The surface this nanobody covers on the bacterial Killer protein is a mix of helix and loop. It offers a nonpolar patch of methionine, alanine and isoleucine, a run of exposed backbone, and a negatively charged aspartate side chain.

Here is the target: MIKSLKHKGLEEFFNSGSTRGIQAAHANKLRMQLAALDTATVIEDMNIPGYRLHPLKGDRKGLWSITVNGNWRVTFEFTDGNVYIVNYEDYH

And here is the starting nanobody: QLQLVESGGGLVQAGGSMRLSCAASRNIGDFPVGWHRQAPGKQRELVAKIKDDRTGYADSVKGRFTISRDNTKNTVYLQMNSLKVEDTAVYYCAAFNLERQELYWGQGTQVTVSS

Backbone model:
Amino acid sequence: MIKSLKHKGLEEFFNSGSTRGIQAAHANKLRMQLAALDTATVIEDMNIPGYRLHPLKGDRKGLWSITVNGNWRVTFEFTDGNVYIVNYEDYH
Amino acid sequence: QLQLVESGGGLVQAGGSMRLSCAASRNIGDFPVGWHRQAPGKQRELVAKIKDDRTGYADSVKGRFTISRDNTKNTVYLQMNSLKVEDTAVYYCAAFNLERQELYWGQGTQVTVSS
Repeated sequence: MIKSLKHKGLEEFFNSGSTRGIQAAHANKLRMQLAALDTATVIEDMNIPGYRLHPLKGDRKGLWSITVNGNWRVTFEFTDGNVYIVNYEDYH
Repeated sequence: QLQLVESGGGLVQAGGSMRLSCAASRNIGDFPVGWHRQAPGKQRELVAKIKDDRTGYADSVKGRFTISRDNTKNTVYLQMNSLKVEDTAVYYCAAFNLERQELYWGQGTQVTVSS
């Protein structure tokens, strides 16, 4: 289950459905991705077509990444069926 | 189109037990399913989840609630034991069609725990 979020706009969206702090065009995808994160029991449950699940390396080792749209990503830590430090980032 | 119907809610005394059912209008075999609840003045929260016979629980219900699935009846259950007044909420089931990226909600069932 999702235990913490880093991105404040994504946290507001997760808790209330408000799109104030996210791109409105991403709202449907983010809703599905957050539901997937909340229901995942092993990291392989996130290996969903189009998500491009992969681990991050170097300074970001210990994080996973999935693709929202274009250059936008959701990143997170996954430990024992729980999800931590969920972030919403633009990769350039 | 998928419809979900929750049933089994009602009034129960603290320390009691109750079983909720979520009946699907068609086969939802491999869909992730979650039970959520919303208490008055609080945000909706996921309390139990099931996928491929793997389960997970919120800390507030762990050891008291059990999610299970009967694929022959297209039904997911929530067994709630040792109920507390703080468990009072509307309980919703949700099913997630990952292939179509669709999330389906039931209309909810009220659970009221009295002291």

All structures and binding effects here are predictions, not measurements. Residues are numbered sequentially along each chain, without an antibody numbering scheme.

The binder's CDR2 loop makes much of the polar contact: K49 hydrogen-bonds to the target's backbone, K51 pairs with target D45, and R54 lies against target T41 and V42. From CDR3, F96, L98 and L103 cover the nonpolar patch (M32, A35, A36 and I48), while Q101 meets target Y51. Each mutant is built on, and compared with, the best design so far, which we'll call the reference.

The first swap is K51R, in CDR2, and the mutant is predicted to engage the target more strongly than the starting design. Lysine already forms a salt bridge with target D45. Arginine keeps it and adds a hydrogen bond to that residue's backbone, so the gain plausibly comes from its broader charged tip, which has more hydrogen-bond donors. This mutant becomes the reference.

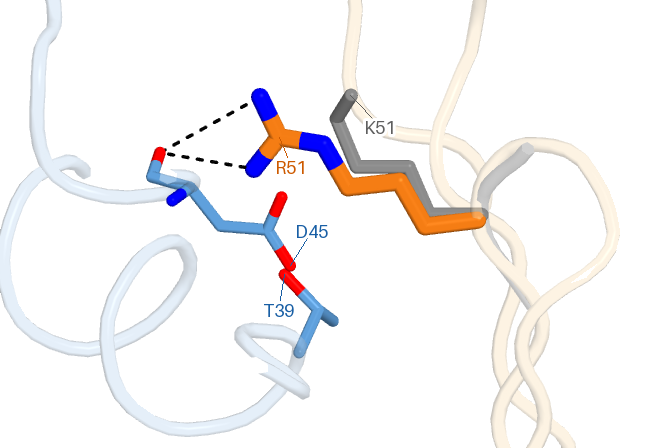
K51R beside target T39 and D45, with the old side chain in gray, the new one in orange and target residues in blue. These views use one predicted model apiece and draw its polar contacts as dashes; only those that persist from model to model count as bonds in the text.

It seems from the prediction that E102A, in CDR3, binds less strongly than the reference. Glutamate and alanine both only graze target M32, so the contacts don't explain the drop. The reference keeps E102.

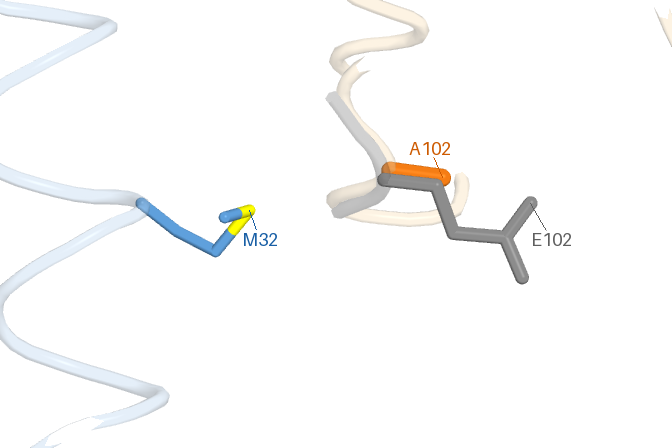
E102A beside target M32.

Combining P32R in CDR1, R54L in CDR2 and F96P in CDR3 is predicted to be very harmful to binding. The mutant can't be placed reliably on the target. In the reference, P32 rests on target T39, F96 covers the nonpolar patch, and R54 now hydrogen-bonds to target T41 and forms a salt bridge with D45. Any of the swaps could be responsible, and none is kept.

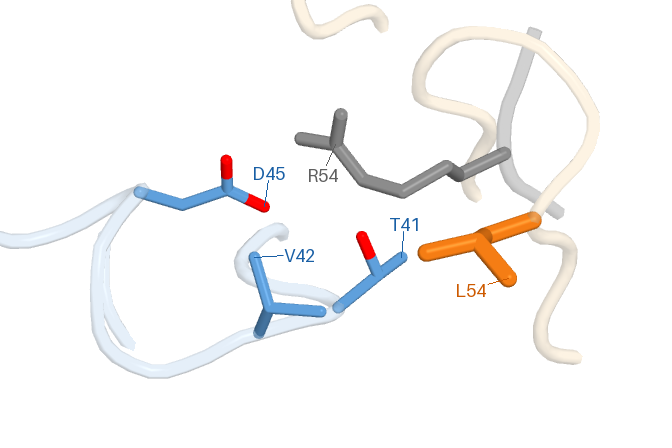
R54L with target T41, V42 and D45.

With P32A, L98P and E102A together, the binder is modelled to engage the target more strongly than the reference. Alanine at 32 sits on target T39, as proline did. In CDR3, P98 settles against target I48, which leucine only brushed, while position 102 stays at the fringe of target M32. Binder F96 and Q101 also reach I48, and Q101 gives up contact with M32 while gaining a hydrogen bond to the backbone of target P49.

Proline restricts the backbone and may hold CDR3 in a better-fitting shape, but no swap can be credited separately. All three go into the new reference, including E102A, which was unfavorable alone.

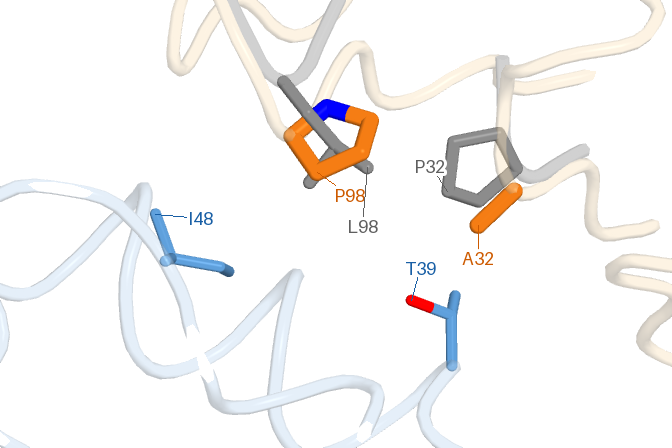
L98P and P32A with target T39 and I48.

The mutant carrying G56A and Y57N in CDR2, plus F96K, appears in the model to bind far less strongly than the reference. No trustworthy arrangement of the complex emerges. Binder G56 and Y57 only skim target M1, whereas F96 lies on M32, A35, A36 and I48. Putting a charge on that nonpolar patch is the likeliest problem, though it isn't tested alone here. The reference stands.

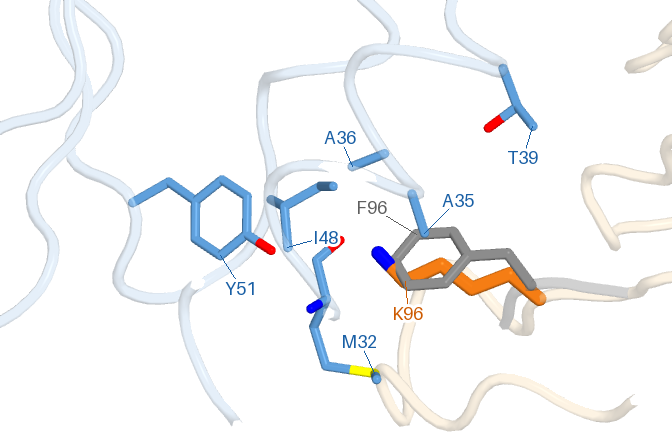
F96K laid onto the reference pose, with target M32, A35, A36 and I48.

For predicted binding, the combination of R51N, Q101V and L103W is a large setback, and it is dropped. With no dependable pose, we can only reason from the old contacts. Asparagine lacks the charge that pairs with target D45, valine's side chain can't hydrogen-bond to target P49 or Y51, and tryptophan may be too bulky where leucine meets target M32 and A35.

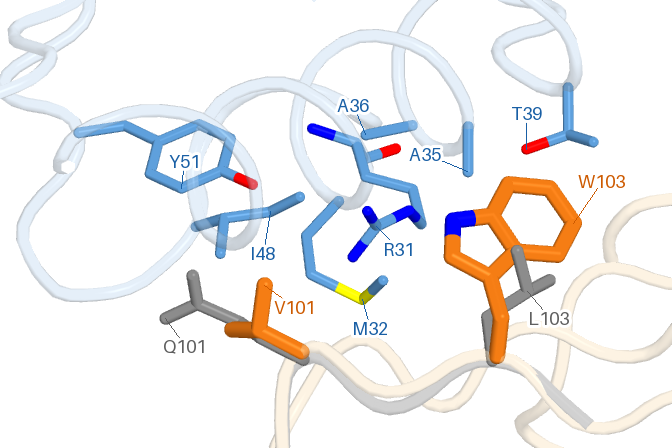
Q101V and L103W laid onto the reference pose, with target M32, A35, I48 and Y51.

The Y57R mutant is expected to engage the target about as strongly as the reference. Either side chain makes only glancing contact with target M1, which may be why this CDR2 position tolerates trading an aromatic ring for a positive charge. Tyrosine stays.

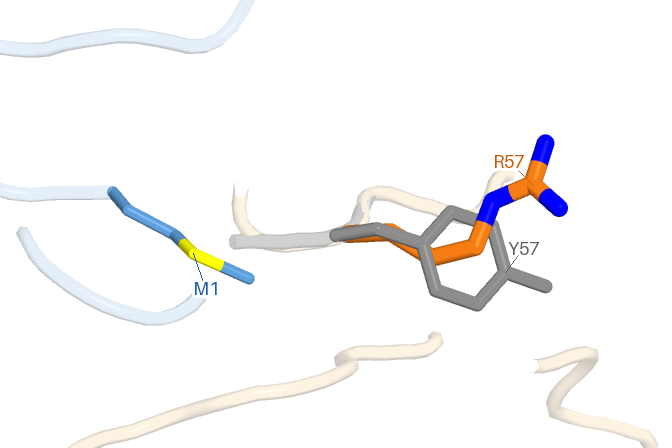
Y57R beside target M1.

Going by the prediction, L103Y binds much less strongly than the reference. Tyrosine still lies against target M32 and A35, but its CDR3 neighbor F96 loses contact with target M32 and I48. The larger side chain may be crowding the phenylalanine, a reminder that a swap can keep its own contacts and still disturb others. Leucine is retained.

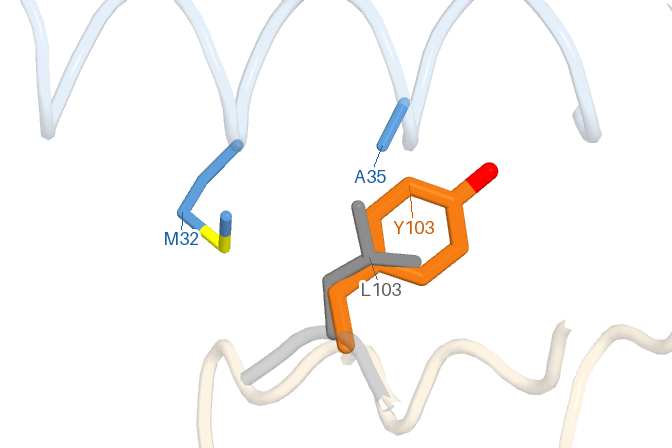
L103Y with target M32 and A35.

Making K49I, R51Y and R54M together in CDR2 is computed to be very damaging to binding. The mutant's position on the target is uncertain. Its new side chains are all uncharged, so they can't form the salt bridges to target D45, and isoleucine can't reproduce lysine's hydrogen bonds to the backbone of target D38, A40 and G81. Those losses probably add up, and the reference is unchanged.

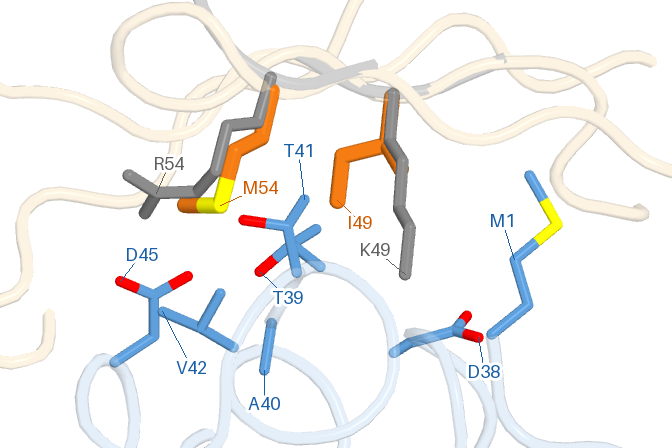
K49I and R54M laid onto the reference pose, with target D38, A40, T41 and D45.

With F96E, the binder is predicted to engage the target far more weakly than the reference. Glutamate keeps contact with target A35 and finds a hydrogen bond to T39, but leaves M32, A36 and I48. Binder P98 and Q101 also come away from I48, and binder A32 from T39. The phenyl ring, which stays, apparently both covers the nonpolar patch and seats the residues around it, and a new hydrogen bond is poor compensation.

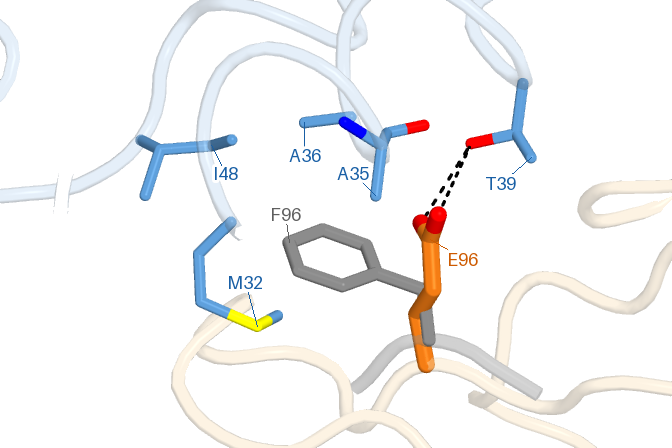
F96E with target M32, A35, A36, T39 and I48.

A CDR3 mutant with F96M, Q101K and L103D looks, in the model, to bind much less strongly than the reference. It has no reliable placement and is set aside. Methionine is nonpolar but lacks the flat ring, lysine changes the hydrogen bonding on offer to target P49 and Y51, and aspartate would bring a charge to target M32 and A35. Their effects can't be separated.

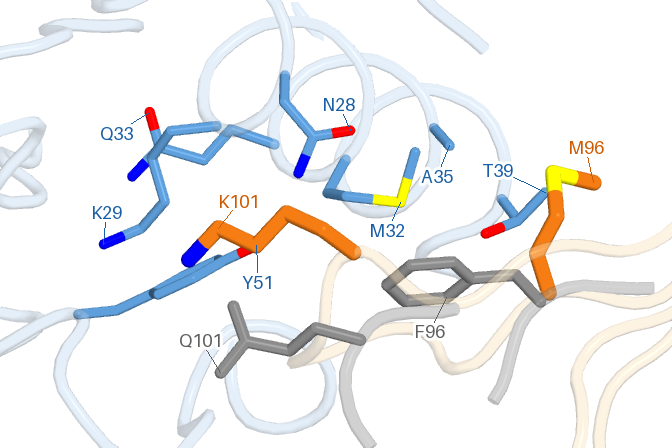
F96M and Q101K laid onto the reference pose, with target K29, M32, A35 and Y51.

On its own, R54M is very harmful to predicted binding. Methionine still touches target T41, but the hydrogen bond there is gone, along with the V42 contact and the salt bridge to D45. Binder R51 also stops nestling against D45, and F96 loses target M32. Binder D52 no longer sits near the like charge of D45, but any relief seems too small to compensate. Arginine probably anchors this part of CDR2, and the reference keeps it.

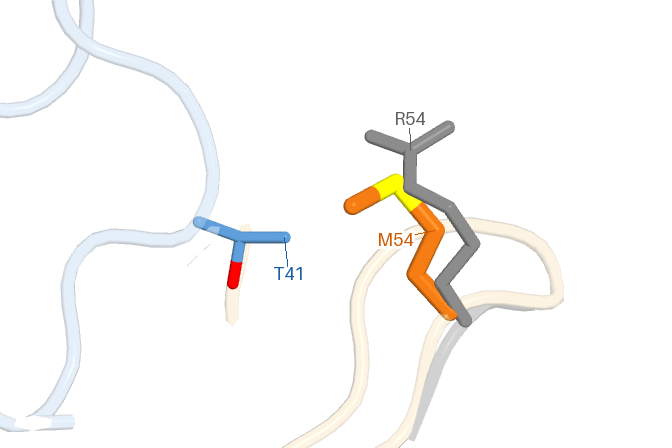
R54M beside target T41, with the old binder laid onto the new pose.

The mutant with K49L, R51Y and Q101W is computed to engage the target far less strongly than the reference. Its contacts can't be read with confidence. Each swap replaces a side chain with a specific polar partner on the target: the backbone around A40 for K49, D45 for R51, and P49 and Y51 for Q101. Greasier side chains presumably can't stand in for them all, and none carries forward.

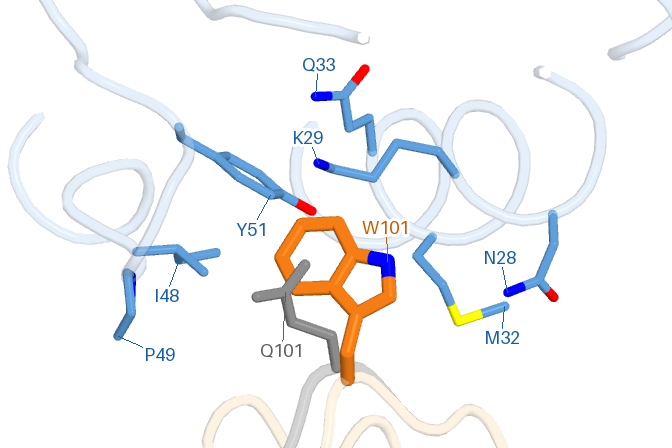
Q101W laid onto the reference pose, with target M32, I48, P49 and Y51.

It seems that K49Y, as modelled, binds less strongly than the reference. Tyrosine keeps the contacts with target M1 and T39 and adds T41, but of the backbone hydrogen bonds to D38, A40 and G81, only the one to A40 survives. Binder L103 also loses target A35. Lysine's compact ammonium group can donate to several carbonyls at once, which probably suits this site better than a hydroxyl does. K49 remains.

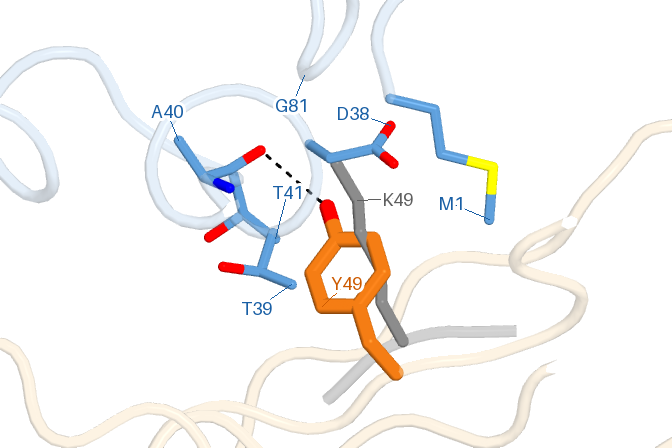
K49Y with target M1, D38, T39, A40, T41 and G81.

Taken together, K49R, F96L and Q101I carry a large predicted cost to binding. Arginine at 49 misses the backbone of target D38, leucine at 96 leaves the nonpolar patch for target T39 and A40, and isoleucine at 101 merely brushes target P49. The whole binder shifts, gaining framework contacts through H36 and Q43 while R51 loosens against target D45 and R54 loses its hydrogen bond to T41. No single swap can be blamed, and the reference holds.

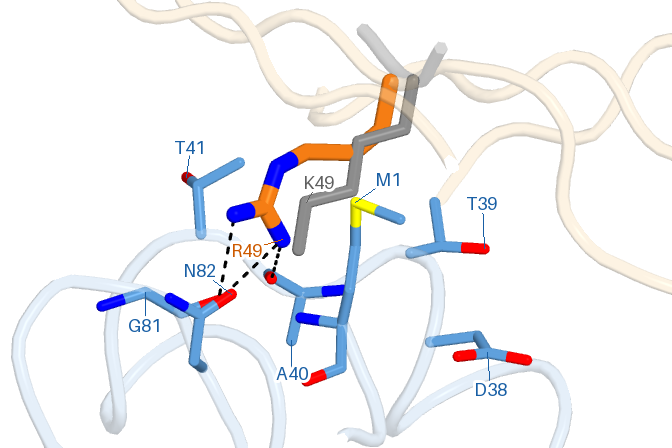
K49R with target M1, D38, A40, T41 and G81.

With G56V, F96Q and Q101F, the binder is expected to engage the target much less strongly than the reference. No convincing pose is found, and the swaps are discarded. They put a polar amide where a ring covered the nonpolar patch, and a ring where an amide hydrogen-bonded to target P49 and Y51. Both look like mismatches, though valine could also strain the backbone where glycine was.

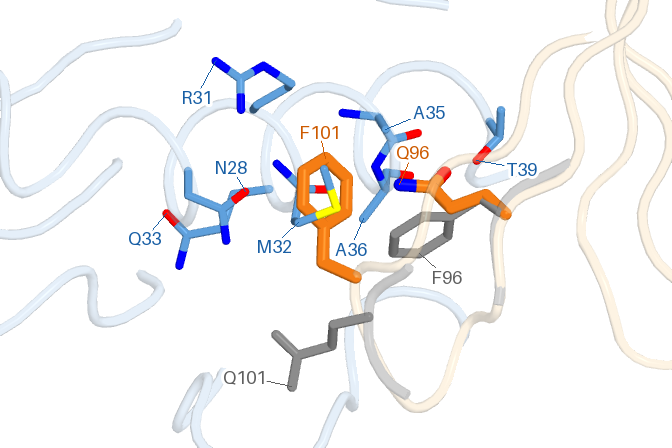
Q101F and F96Q laid onto the reference pose, with target M32, A35, A36 and T39.

The best design overall carries P32A, K51R, L98P and E102A. It is predicted to bind far better than the starting nanobody, and its interface is modelled with confidence.

Its sequence is: QLQLVESGGGLVQAGGSMRLSCAASRNIGDFAVGWHRQAPGKQRELVAKIRDDRTGYADSVKGRFTISRDNTKNTVYLQMNSLKVEDTAVYYCAAFNPERQALYWGQGTQVTVSS

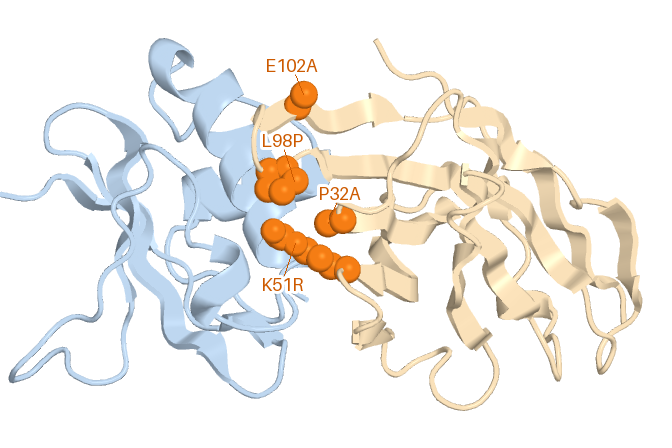
The final complex, with the target in pale blue, the binder in pale orange and the side chains that differ from the start as orange spheres.

So what does this target want from a binder? In CDR2, the predictions favor positively charged hydrogen-bond donors: lysine at 49 for the backbone of target D38, A40 and G81, and arginines at 51 and 54 for target D45, with R54 also holding T41 and V42. In CDR3, they favor a close nonpolar fit over target M32, A35, A36 and I48, with phenylalanine at 96 and leucine beside it at 103. Proline at 98, a hydrogen-bonding glutamine at 101 and CDR1's alanine at 32 belong to the favored design too, though the evidence for them comes only from combined swaps.

The predictions argue against a charge at binder position 96, a bulky aromatic at 103, and trading the CDR2 lysine or arginines for uncharged side chains. At the rim, position 57 tolerates arginine, but E102A on its own suggests that even a residue with little contact may not be free to change.